# Mutational analysis of a nanobody designed against a RelE/ParE family toxin

The target was a type II toxin-antitoxin system RelE/ParE family toxin from Pseudonocardiales.

Target sequence: MTYKIEVDPEARDQIRGLPPALLNALGEVMSMLELTPWHGAPFVAANPDGSVRQIVFGHGGTTVVVYMILEHQLRVDVLKVMWVG

Starting nanobody, numbered sequentially along the chain: EVQLVESGGGLVQPGGSLRLSCAASGFTLGNTEMAWFRQAPGKEREFVAESSPLWSPRYGASVVGRFTMSRDDSKNTVYLQMNSLRAEDTAVYYCAALELGTGSTVYQYWGQGTLVTVSS

Folding the sequences together gives this model.
Amino acid sequence: MTYKIEVDPEARDQIRGLPPALLNALGEVMSMLELTPWHGAPFVAANPDGSVRQIVFGHGGTTVVVYMILEHQLRVDVLKVMWVG
Amino acid sequence: EVQLVESGGGLVQPGGSLRLSCAASGFTLGNTEMAWFRQAPGKEREFVAESSPLWSPRYGASVVGRFTMSRDDSKNTVYLQMNSLRAEDTAVYYCAALELGTGSTVYQYWGQGTLVTVSS
């Protein structure tokens, strides 16, 4: 069972601008999102069961993907990909 | 040298099906977003479909449910399966490529196009 990955227009532009090393790391994250999207951390710590999740990735943990799980549709919407460092 | 060569266009009746191919050289599909666009005479170029190594295929509203894009990495080729064709699908279909990791956010390479005519 796999989730369909959709990416908001802003996030598409953010991903297209990433350097190769971060694209490789994101590829691994996207594979995880297709299979086990609930393994990401809650975006709002006070709402640990919330459907909006985040994953830190990249060398040194400087980049974050924020996404929303639409469980009934077996879909993940990637909302943002941003540098936190 | 990057090249994109479309093939498979032709004349088909309404309700029929057609499969377009785009053979790519000069890069590998694994790091490349591939897309189909189309342009009818006197109209603006229209997005049709996109295949990304990072996310699920996307389709234009006018073709969703009828067209399916796929890729075959062993042949460095992408396909557009067009079903339930209508007269308004008549256009020149273009293959386009965006190489990830280069900083570009727009499609960098374009084929010359293949004509699809849907007519009785």

All structures, and all judgements of whether a mutation strengthened, weakened or preserved binding, were computed rather than measured.

Step 1. Leu54→Gln was made in CDR2 of the starting design, the first template (the best design so far). Leu54 lay at the edge of a largely nonpolar target patch formed by Ile5, Ile15, Leu23, Leu26, Gly27 and Met30. The mutation was predicted to leave the nanobody a far weaker binder. No reliable complex was obtained, but a polar amide probably suited this patch poorly.

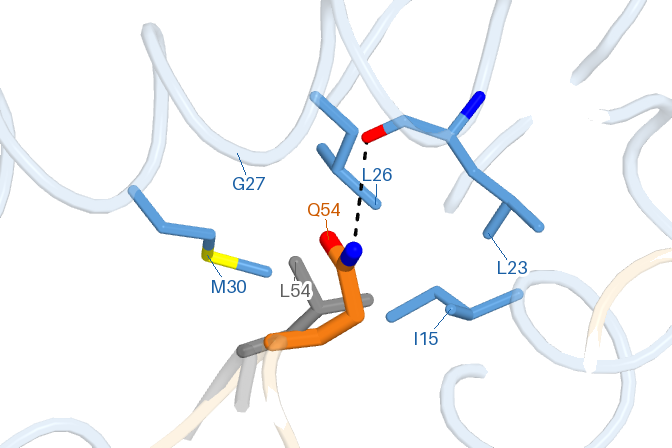
Leu54→Gln beside target Ile15, Leu23, Leu26, Gly27 and Met30, with the old side chain gray, the new one orange and target residues blue. Dashes in these pictures mark polar contacts in a single prediction; the text follows the consensus of the predictions, so the two can differ.

Step 2. Ser56→Gly/Tyr107→Glu altered CDR2 and CDR3. Ser56 rested against Lys4 and Ile5 in a target strand and hydrogen-bonded to the Ile5 backbone, while Tyr107 grazed target Arg16. After these mutations, the binder was expected to hold the target much more loosely than the template did. The variant could not be placed with confidence. Glycine may have loosened the strand pairing, but the two effects were not separated.

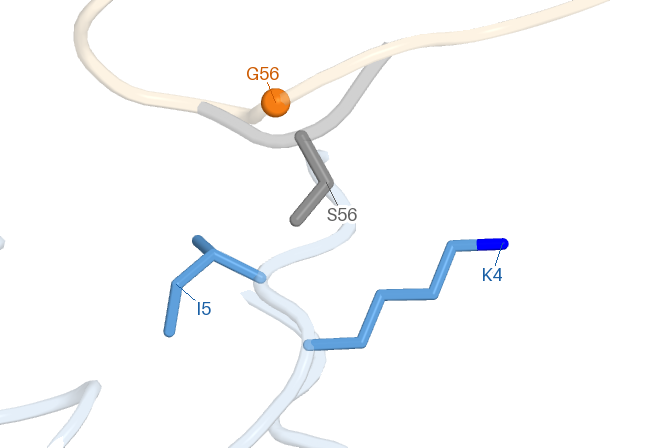
Ser56→Gly, overlaid on the earlier design's pose, with target Lys4 and Ile5.

Step 3. Thr105→Gln lengthened a CDR3 residue that had only marginal contact with Asp13 and Arg16 on a target helix. Given this mutation, the binder was predicted to bind about as before, and the template was retained. Gln105 hydrogen-bonded to the Asp13 backbone and lay against Arg16. The cost of ordering a longer side chain may have offset these contacts.

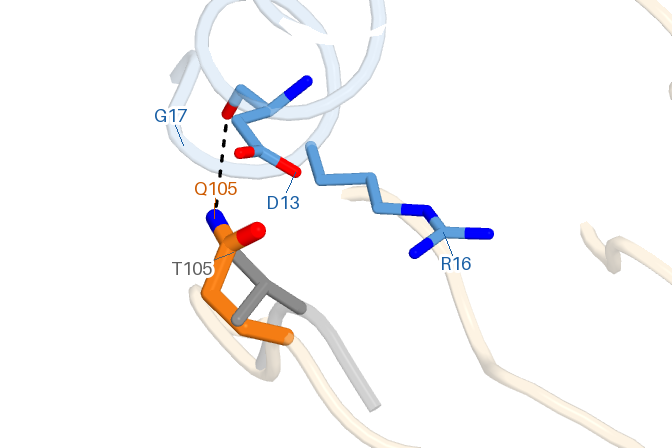
Thr105→Gln with target Asp13, Arg16 and Gly17.

Step 4. Leu98→Val shortened a CDR3 side chain that pressed against target Arg16. In computed binding, the advantage went to the template by a wide margin. The variant had no dependable binding geometry. Valine, shorter and branched nearer the backbone, may have been unable to support the arginine side chain.

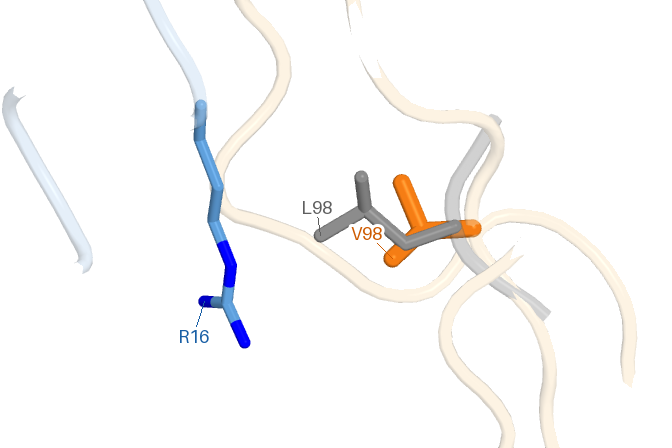
Leu98→Val with target Arg16.

Step 5. Leu54→Phe/Ser104→Pro changed the CDR2 leucine bordering the nonpolar patch and a CDR3 serine that brushed target Arg16. In the model, this variant engaged the target less strongly than the template did. Phe54 settled against target Ile15, Leu23, Leu26, Gly27 and Met30, Pro104 remained peripheral, and binder Thr105 moved against Arg16. The added contacts did not explain the loss; either the bulky ring or a proline-constrained loop could have been responsible.

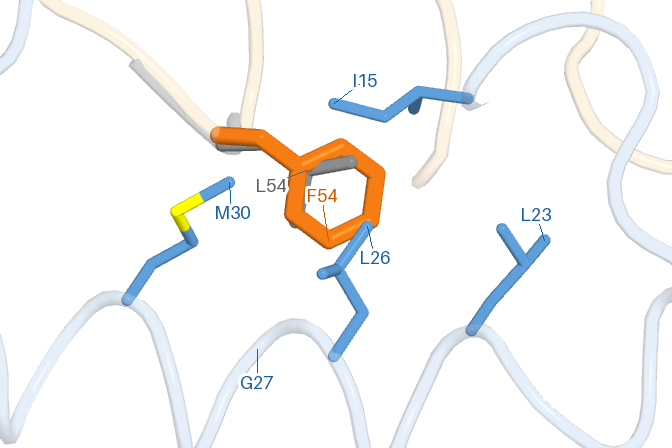
Leu54→Phe with target Ile15, Leu23, Leu26, Gly27 and Met30.

Step 6. Arg58→Asp reversed a charge in CDR2. Arg58 lay against target Arg12, close to the like charges of both that residue and target Arg16. The mutation left a much weaker predicted binder, with no well-defined complex. Although an acid would seem to complement these arginines, the packing of the long Arg58 side chain may have mattered more than the repulsion.

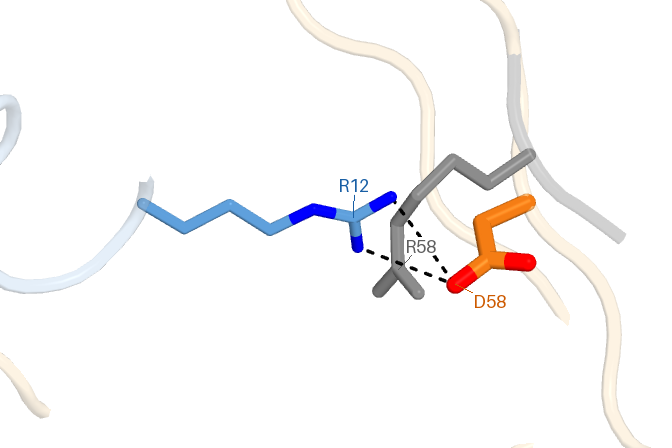
Arg58→Asp with target Arg12.

Step 7. Arg58→Tyr replaced the same neighbor of target Arg12 with a neutral aromatic residue. After this mutation, the modelled binder held the target far more loosely than the template did. Its position on the target was uncertain, and bulk alone appeared insufficient to replace arginine.

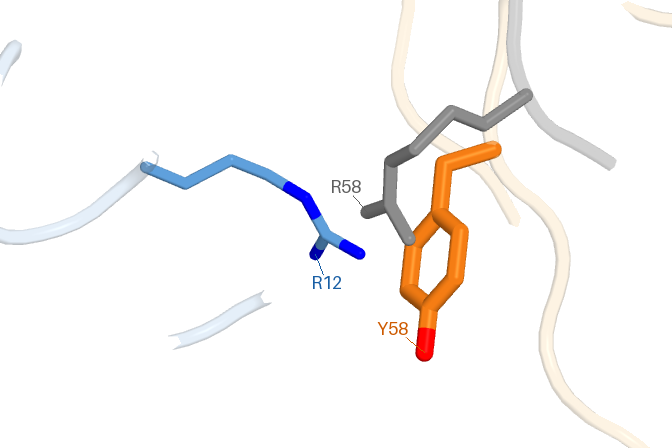
Arg58→Tyr with target Arg12.

Step 8. Pro57→Gln removed a CDR2 proline that only skimmed target Lys4. With this mutation, the binder was expected to bind better, and the variant became the template. Gln57 made no persistent target contact, so direct interactions did not account for the gain. Releasing the proline constraint may have helped the adjacent Ser56 and Arg58 sit more favorably.

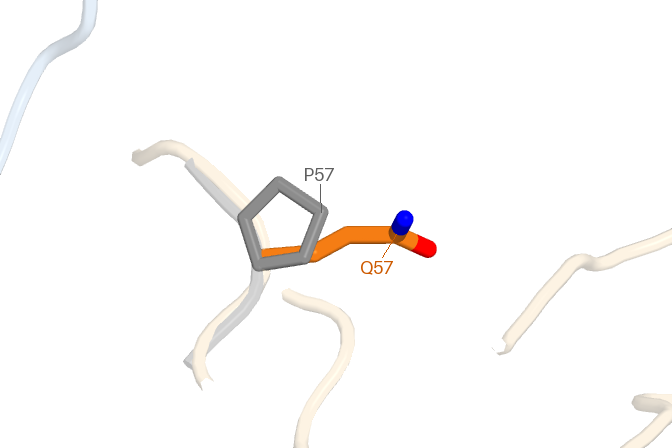
Pro57→Gln, with no target residue near enough to be drawn.

Step 9. Asn31→Arg/Val106→Thr changed residues in CDR1 and CDR3, neither of which contacted the target consistently. The comparison of predicted binding favored the variant, and both mutations were carried forward. Arg31 formed a hydrogen bond to Asn24 on a target helix, whereas Thr106 still lacked a stable contact. The longer reach of arginine was a plausible cause, although neither mutation was tested alone.

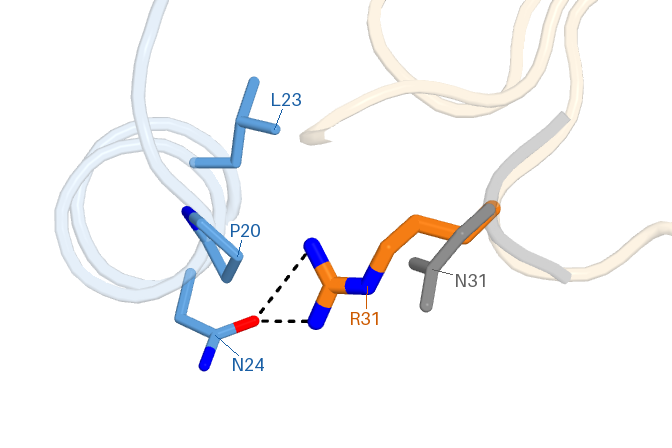
Asn31→Arg with target Pro20, Leu23 and Asn24.

Step 10. Arg31→Tyr/Thr105→Arg replaced the hydrogen-bond partner of target Asn24 and a threonine that, in this template, met target Arg16 through packing and a backbone hydrogen bond. The variant was computed to engage the target less strongly than the template did. Tyr31 kept a bond to Asn24 and rested against it and target Leu23. Arg105 kept the backbone bond, contacted target Asp13, Arg16 and Gly17, and formed a salt bridge with Asp13. Binder Leu54 and Leu100 also gained packing, so the contacts offered no explanation for the decline.

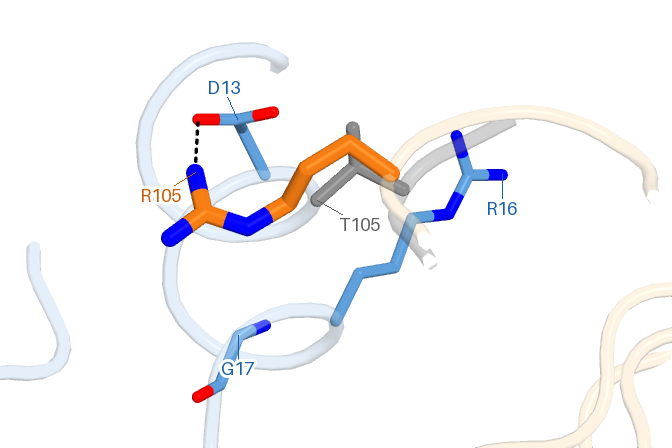
Thr105→Arg with target Asp13, Arg16 and Gly17.

Step 11. Leu100→Val shortened another CDR3 leucine that lay against target Arg16. By prediction, this left the nanobody a far weaker binder. Val100 nevertheless still contacted Arg16 and also reached target Leu23. The loss was not evident from these contacts and may have reflected an effect of β-branching on the loop.

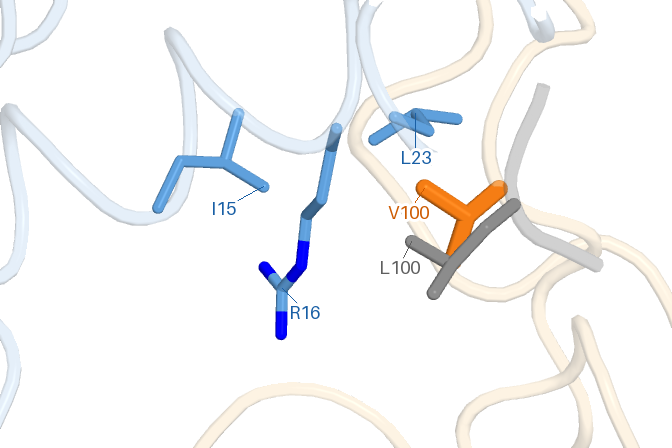
Leu100→Val with target Ile15, Arg16 and Leu23.

Step 12. Ser56→Ala/Arg58→Glu altered the CDR2 residues that bonded to the target Ile5 backbone and leaned on target Arg12, respectively. Afterward, the binder was predicted to hold the target much more loosely than the template did, and no trustworthy complex emerged. Loss of the serine hydroxyl may have contributed, but the other position 58 variants suggested that removing arginine could have sufficed.

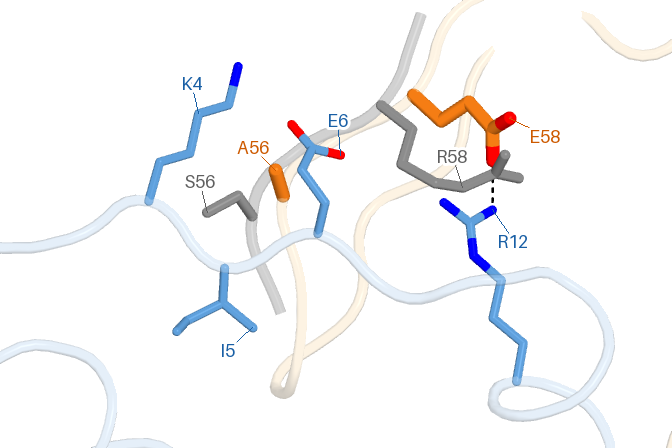
Ser56→Ala/Arg58→Glu with target Lys4, Ile5, Glu6 and Arg12.

Step 13. Tyr107→Arg placed a positive charge at a CDR3 position in slight contact with target Arg16. Given this mutation, the binder was expected to bind far worse. It could not be positioned reliably. Because the earlier variant containing Glu107 also fared badly, loss of the aromatic ring was a possible common cause, although that variant carried a second mutation.

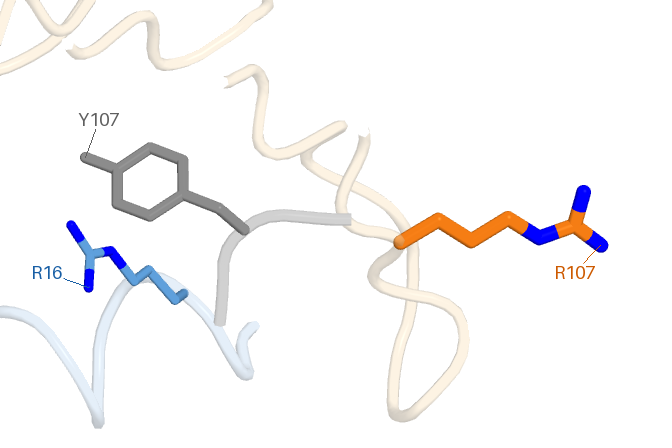
Tyr107→Arg, overlaid on the earlier design's pose, with target Arg16.

Step 14. Arg58→Tyr was repeated on the template containing Arg31, Gln57 and Thr106, in which Arg58 still lay against target Arg12. The advantage in modelled binding went heavily to the template. The variant again lacked a credible complex, suggesting that the accumulated mutations had not relieved the dependence on Arg58.

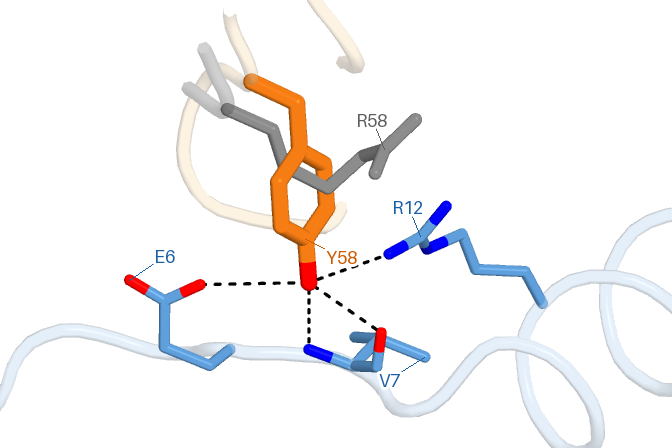
Arg58→Tyr with target Glu6, Val7 and Arg12.

Step 15. Glu33→Asp shortened a CDR1 acid that both lay against target Arg16 and formed a salt bridge with it. The variant was predicted to engage the target more strongly than the template did, and replaced it. Asp33 kept the salt bridge without the packing, and binder Trp55 gained contact with Arg16. Binder Leu100 lost its packing against that arginine, and Thr105 its backbone hydrogen bond. The shorter acid may have drawn Arg16 into a better position beside the tryptophan ring.

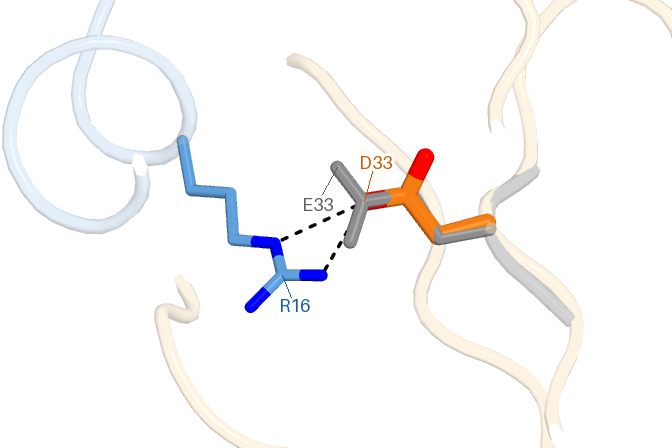
Glu33→Asp with target Arg16.

Step 16. Arg58→Tyr was made on the Asp33 template, where Arg58 still contacted target Arg12 but was no longer near the charge of Arg16. The mutation left a much weaker binder in the prediction. Here Tyr58 could be placed: it lay against target Glu6 and Arg12 and hydrogen-bonded to the backbone of target Val7. These apparently favorable contacts did not reveal why arginine was preferred.

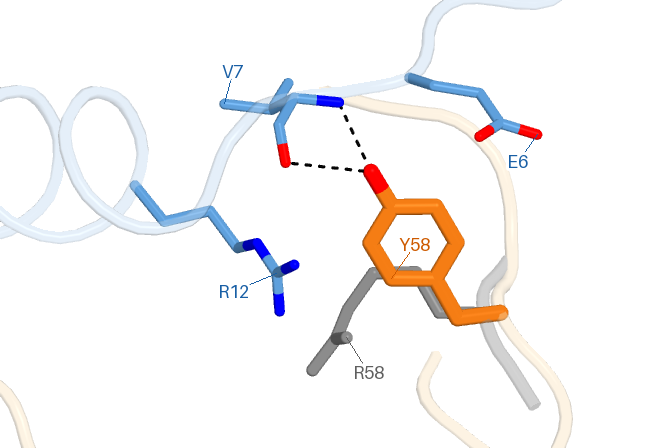
Arg58→Tyr beside target Glu6, Val7 and Arg12.

Step 17. Asp33→Thr exchanged a salt-bridge partner of target Arg16 for a neutral residue of similar size. After this mutation, the binder was expected to hold the target far more loosely than the template did. No reliable arrangement was found. Since both glutamate and aspartate had supported the interface, the negative charge was probably the essential feature.

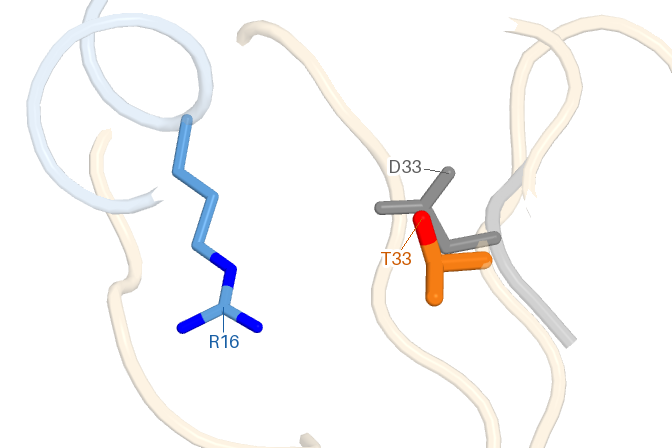
Asp33→Thr with target Arg16.

The best design was the template from step 15, which carried Asn31→Arg/Glu33→Asp/Pro57→Gln/Val106→Thr. Its predicted binding was far better than that of the starting nanobody, and its interface was modelled with confidence.

Final sequence: EVQLVESGGGLVQPGGSLRLSCAASGFTLGRTDMAWFRQAPGKEREFVAESSPLWSQRYGASVVGRFTMSRDDSKNTVYLQMNSLRAEDTAVYYCAALELGTGSTTYQYWGQGTLVTVSS

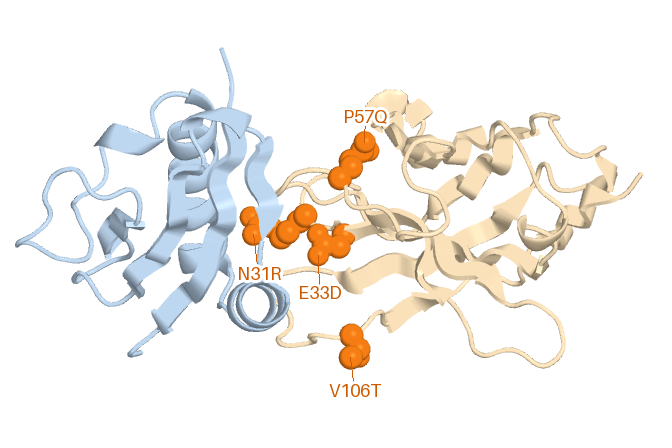
The final complex, with the target pale blue, the binder pale orange and the side chains that differ from the start as orange spheres.

Overall, the predictions favored a binder organized around target Arg16. Binder Asp33 and Glu50 formed salt bridges with it, while Trp55, Leu98 and Thr105 packed around it. Position 33 called for an acid, preferably aspartate, and position 105 accepted threonine or glutamine. In CDR2, Trp55 also covered target Ile5, Val7, Arg12 and Ile15, Ser56 paired with the target strand at Ile5, and arginine was preferred at position 58 despite the like charge of target Arg12. The roles of Glu50 and Trp55 were inferred from contacts alone, as neither was mutated. Glutamine was favored over proline at position 57, and Arg31, which reached target Asn24, was favored together with Thr106.

The predictions argued against neutralizing binder position 33, replacing Arg58, shortening Leu98 or Leu100 to valine, making Leu54 polar, or putting a charge in place of Tyr107. Additional contacts were a poor guide on their own, since several variants gained them while losing predicted affinity.